Researcher: The target is the UPF0102 protein EYC71_09115 from Gammaproteobacteria, or possibly one domain of it.

Target sequence: MQVMRSSGSLFENIALAHVKAQGLSLLERNFNCRFGEIDLILREGNVVVFLEVRYRKSQAFGGAMQSIGSHKRERLLKAASLFLQSRPEFARNACRFDVMAIAGSAQQPDINWQRNAFEAC

Starting minibinder: QSEAEKLIKAIERAVKEPVSDPNFVVRLLIILALAAEELFDDDEEKEEAEKLINALFEMVDNGDPKEEVKEEFDKLIKLFEKAAKEQ

Modeller: Every structure and binding effect discussed here is a computed prediction, and none is a measurement.

Researcher: The first candidate is D21Q. The binder's Asp21 sits in a loop, with no steady target contact. What happens?

Modeller: It comes out level with the start in the prediction. Gln21 makes no steady contact either, although the binder's Phe57 now reaches the target's Ile14. This loop position probably matters little to the interface. The starting design remains the reference for comparison.

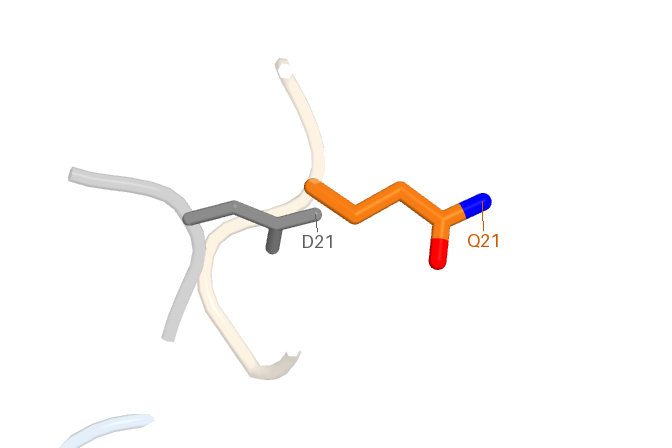
D21Q, with the old binder laid onto the new pose, the old side chain gray and the new one orange; target residues, blue in close-ups, are too distant to appear. The close-ups each come from a single predicted structure, whose polar contacts are dashed; a bond that most other predictions lack is treated as absent in the text.

Researcher: What about I30K+E38K, in the binder's second helix? Ile30 rests against the target's Ile14, while Glu38 touches the target's Ser105 and hydrogen-bonds to its Ala106 backbone.

Modeller: By the model, this candidate is far less likely to bind, and it cannot be placed reliably. Lys30 would bring a charge against a nonpolar surface, and Lys38 reverses a charge. Either could be responsible, and neither is kept.

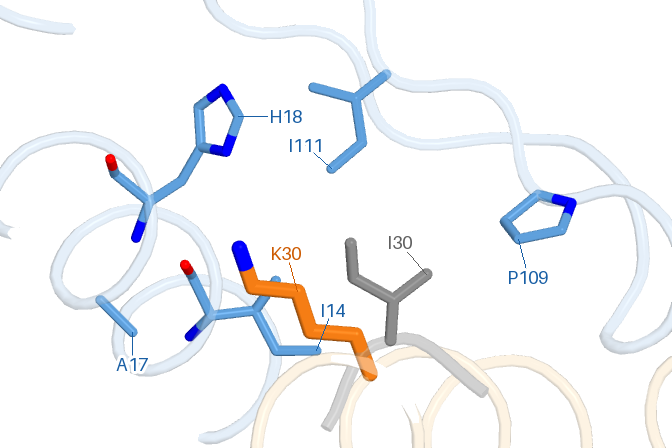
I30K, laid onto the earlier pose, near the target's Ile14, Ala17, His18, Pro109 and Ile111.

Researcher: And R27I? Arg27, in the same helix, has no consistent contact with the target.

Modeller: It falls far behind in the prediction, with no dependable binding arrangement, so Arg27 stays. The contacts do not explain this. Arginine may help the binder through its charge or its suitability for a helix.

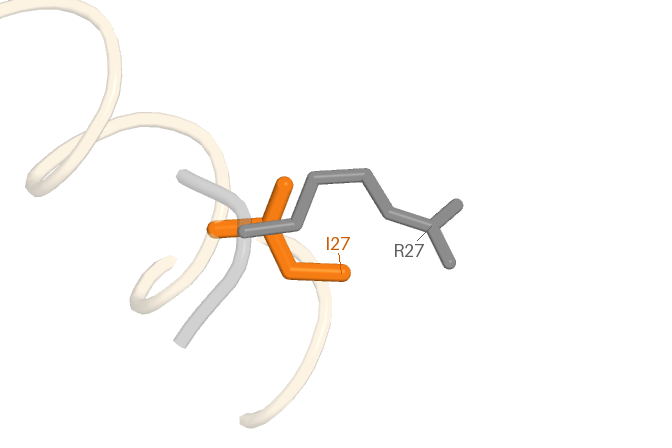
R27I, laid onto the earlier pose, with no target residue close enough to draw.

Researcher: How does I30L fare? It replaces the isoleucine lying against the target's Ile14 with its isomer.

Modeller: It is more likely to bind, by the model, and becomes the reference. Leu30 keeps the target's Ile14 and also reaches its Pro109 and Ile111, while the binder's Leu34 gains the target's Tyr55. Leucine branches farther from the backbone, which probably lets it span this nonpolar patch better.

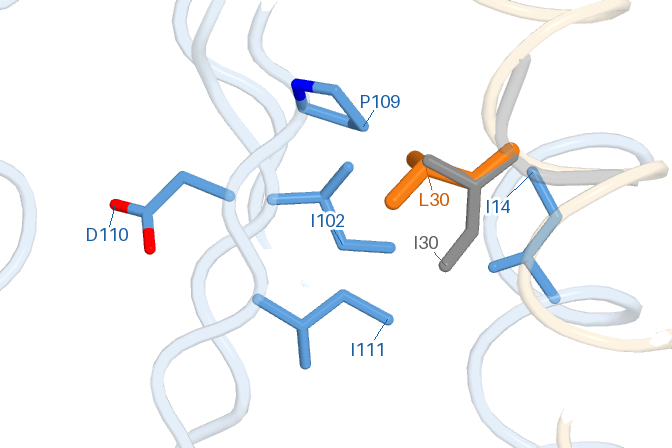
I30L beside the target's Ile14, Ile102, Pro109 and Ile111.

Researcher: Next is N23L+L30R. The binder's Asn23 grazes the target's Ala21 and Gln22, and Leu30 has the contacts you just described.

Modeller: The prediction puts this pair far behind, and its placement is uncertain. A charge in the nonpolar patch is a plausible cause, as with Lys30. Both charged residues came with another substitution, though, so position 30 cannot take the blame alone. The reference stands.

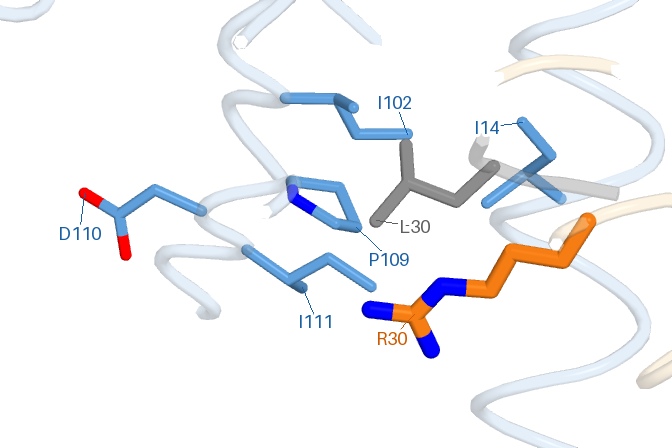
L30R near the target's Ile14, Ile102, Pro109 and Ile111.

Researcher: What does F57D do? Phe57, in the binder's third helix, leans on the target's Asn13 and Ala17.

Modeller: It makes the design much less likely to bind, by the model, and is dropped. No convincing complex emerges. Aspartate probably removes nonpolar cover from the target's helix and leaves a charge poorly exposed to water.

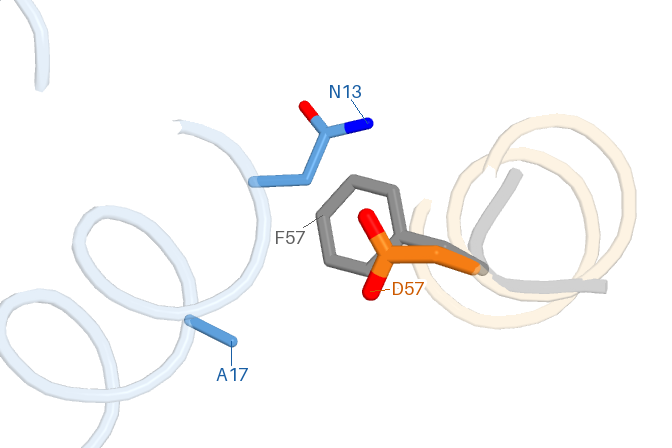
F57D, laid onto the earlier pose, beside the target's Asn13 and Ala17.

Researcher: And F57L, replacing that same ring against the target's Asn13 and Ala17?

Modeller: This one comes out ahead in the prediction and is the new reference. Leu57 touches the target's Asn13 and Ile14. Taken with aspartate, that suggests the site prefers a nonpolar side chain, and that leucine fits better than a ring.

The rest of the interface shifts too. The binder's Ile31 gains the target's Ala106, while its Leu7, Leu30 and Leu34 lose the target's Ala106, Pro109 and Tyr55, respectively. The binder's Lys46 also nears the target's like-charged Lys57. Contacts alone therefore do not account for the gain.

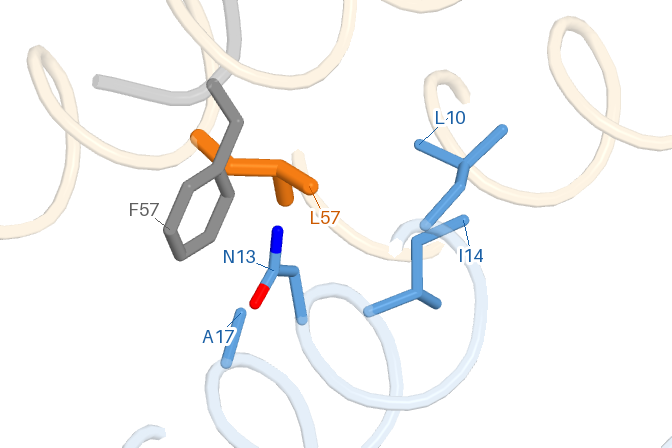
F57L among the target's Leu10, Asn13, Ile14 and Ala17.

Researcher: How does R27I do on this reference, where the binder's Arg27 just brushes the target's Ile111?

Modeller: It again comes out far behind in the prediction, without a trustworthy placement. So faint a contact hardly explains that. Arg27 is retained.

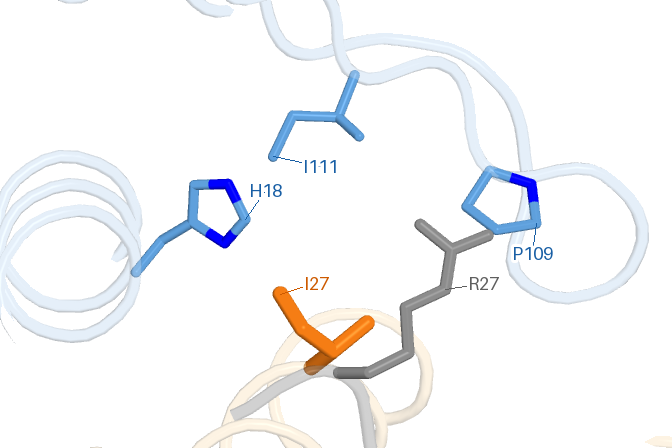
R27I, laid onto the earlier pose, near the target's His18, Pro109 and Ile111.

Researcher: Consider L34Q+E50V. The binder's Leu34 sits against the target's Phe11, Ser105, Ala106 and Pro109. Its Glu50 touches the target's Leu10 and hydrogen-bonds to Ser7 there.

Modeller: By the model, the pair is less likely to bind, so it is not adopted. Gln34 keeps leucine's neighbours and adds hydrogen bonds to the target's backbone at Ala103 and Gly104, and the binder's Leu30 regains the target's Pro109. Val50 still touches Leu10 but loses the bond to Ser7. The cost could lie in that loss or in burying a polar amide. Extra hydrogen bonds are no guarantee of a better design.

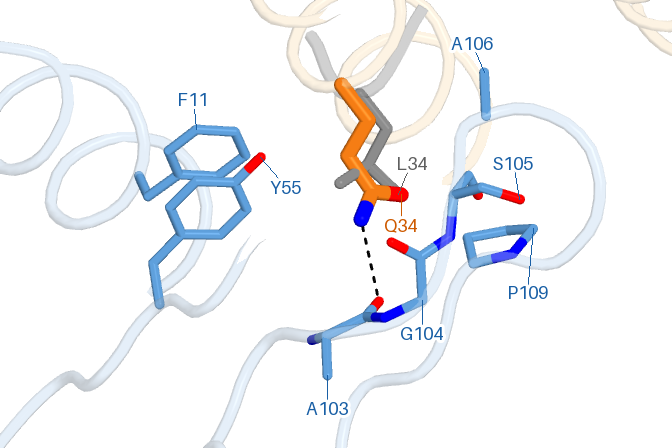
L34Q beside the target's Phe11, Tyr55, Ala103 to Ala106, and Pro109.

Researcher: What about I31M+E38Y? The binder's Ile31 touches the target's Ala106, and its Glu38 touches the target's Ser105.

Modeller: Together they come out ahead in the prediction, and both enter the reference. Met31 lies against the target's Pro109, while Tyr38 only skims its Ala106 and Gln107. The binder's Leu7, Leu30 and Leu34 recover their contacts with the target's Ala106, Pro109 and Tyr55. The pair may seat this target loop better, but this candidate cannot divide the credit.

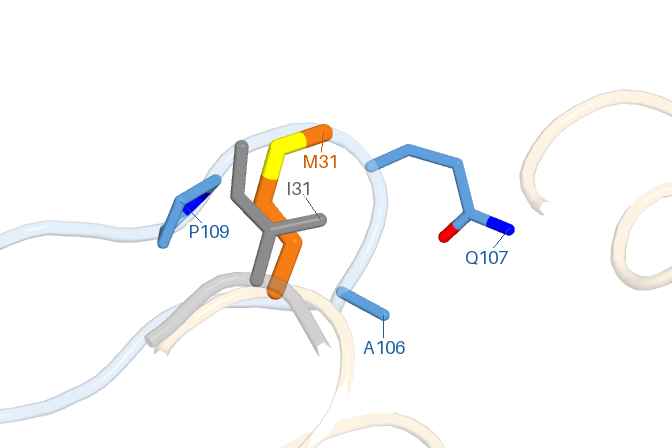
I31M near the target's Ala106, Gln107 and Pro109.

Researcher: Then L34F. The binder's Leu34 now meets the target's Phe11, Tyr55, Ser105, Ala106 and Pro109.

Modeller: It is about as likely to bind, by the model, so Leu34 stays. Phe34 keeps those neighbours and adds the target's Ile102, Ala103 and Gly104. The binder's Arg27 also hydrogen-bonds to the target's Pro109 backbone. There seems to be room for a ring, but the broader contact brings no predicted advantage.

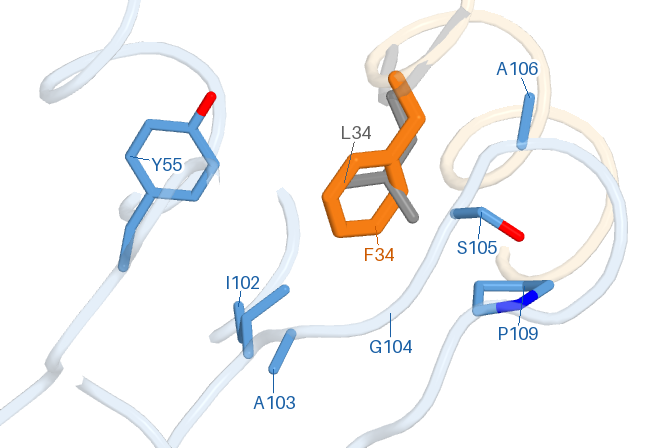
L34F against the target's Tyr55, Ile102 to Ala106, and Pro109.

Researcher: What happens with Y38E? It restores the binder's original glutamate where Tyr38 lightly touches the target's Ala106 and Gln107.

Modeller: The candidate falls behind in the prediction, and Tyr38 is kept. Glu38 touches the target's Ser105 and hydrogen-bonds to its Ala106 backbone, while the binder's Asp61 loses its packing against the target's Lys20. This isolates a preference for tyrosine over glutamate when Met31 is present. The contacts do not explain it well, though a neutral side chain may be easier to accommodate beside the loop.

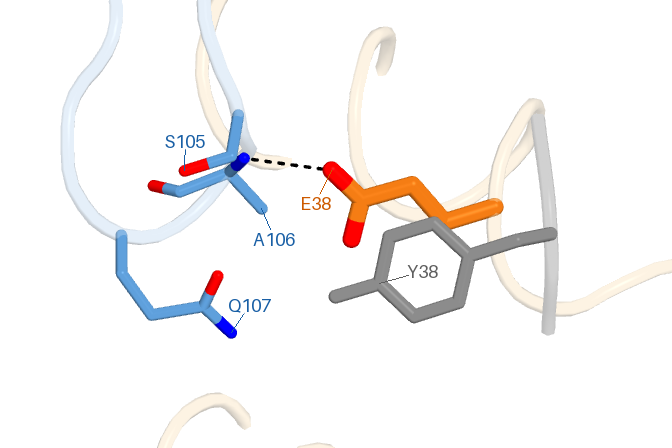
Y38E beside the target's Ser105, Ala106 and Gln107.

Researcher: And R27I now that the binder's Arg27 rests on the target's Pro109?

Modeller: Once more it is far less likely to bind, by the model, and no reliable complex forms. Arg27 stays. The result is the same whether or not arginine touches the target, which suggests a cause beyond direct contact.

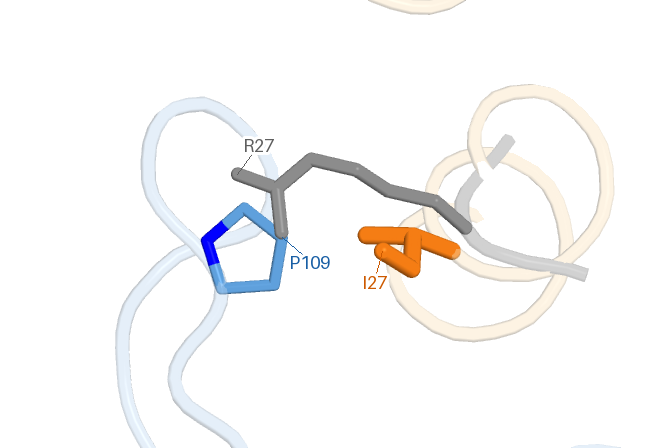
R27I, laid onto the earlier pose, near the target's Pro109.

Researcher: How about L34I, replacing the leucine that spans the target's Phe11, Tyr55, Ser105, Ala106 and Pro109?

Modeller: It draws level in the prediction, leaving the reference unchanged. Ile34 loses Tyr55 but keeps the others. The binder's Leu7, Leu30 and Met31 gain the target's Gln107, Ile102 and Ala106, respectively. Position 34 appears to accept several nonpolar shapes.

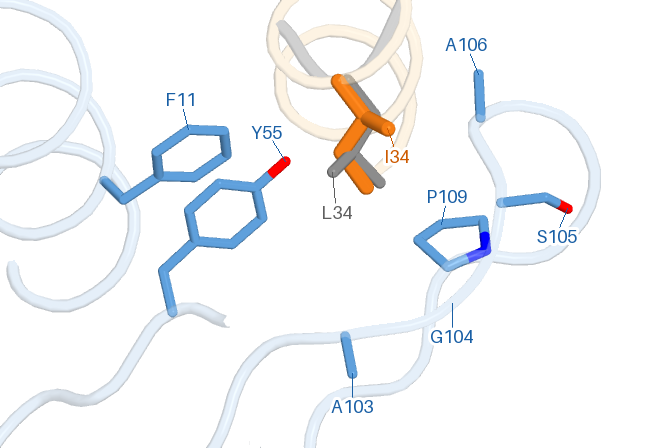
L34I among the target's Phe11, Tyr55, Ala103 to Ala106, and Pro109.

Researcher: What does F40I do? Phe40 is in a binder loop and has no lasting target contact.

Modeller: It comes out far behind in the prediction and is set aside. Ile40 makes no steady contact either, yet the interface rearranges. The binder's Leu30, Leu34 and Leu57 lose the target's Ile111, Ser105 and Ile14, respectively, while its Leu7, Leu29 and Leu30 gain the target's Gln107, Ile14 and Ile102. Phe40 may help hold the binder's helices in position.

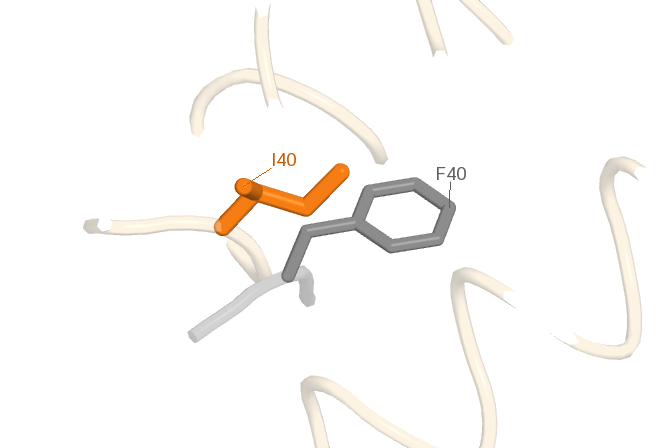
F40I, with no target residue near enough to show.

Researcher: And L7I? Leu7, in the binder's first helix, touches the target's Ala106.

Modeller: By the model, it is less likely to bind, so Leu7 remains. Ile7 still touches Ala106, but the binder's Asp61 no longer packs against the target's Lys20. Branching next to the backbone may nudge the helices, though the local contacts offer no clear explanation.

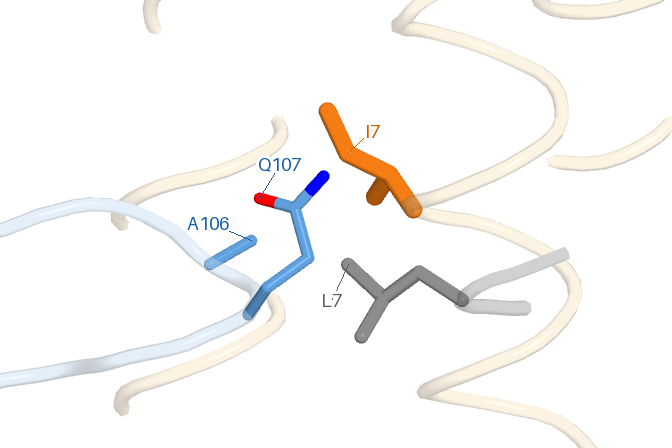
L7I beside the target's Ala106 and Gln107.

Researcher: Which design is best overall?

Modeller: The one carrying I30L+I31M+E38Y+F57L. It comes out far ahead of the start in the prediction, with a confidently modelled interface.

Final minibinder: QSEAEKLIKAIERAVKEPVSDPNFVVRLLLMLALAAEYLFDDDEEKEEAEKLINALLEMVDNGDPKEEVKEEFDKLIKLFEKAAKEQ

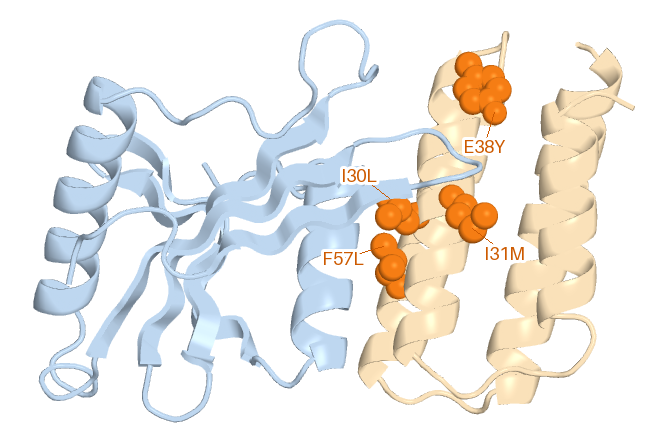
The whole final complex, with the target pale blue, the binder pale orange and the side chains that differ from the start as orange spheres.

Researcher: What does this target want from a binder?

Modeller: The predictions favor a nonpolar centre covering the target's Leu10, Phe11, Ile14, Pro109 and Ile111. On the binder, leucine beats isoleucine at 7 and 30, and phenylalanine at 57. Leucine, isoleucine and phenylalanine do similarly at 34. Tyrosine is preferred to glutamate at 38, alongside Met31, whose separate contribution is unknown.

The binder's Val26, Ala33 and Ile53 extend the nonpolar face. Around it, the binder's Asn23 and Asn54 hydrogen-bond to the target's Gln22 and Asn13, and its Asp61 forms a salt bridge with the target's Lys20, though these bonds are not tested individually.

The predictions disfavor aspartate at binder position 57 and, less certainly, positive charge at 30. They also disfavor replacing the binder's Arg27 or Phe40 with isoleucine, however little those residues touch the target.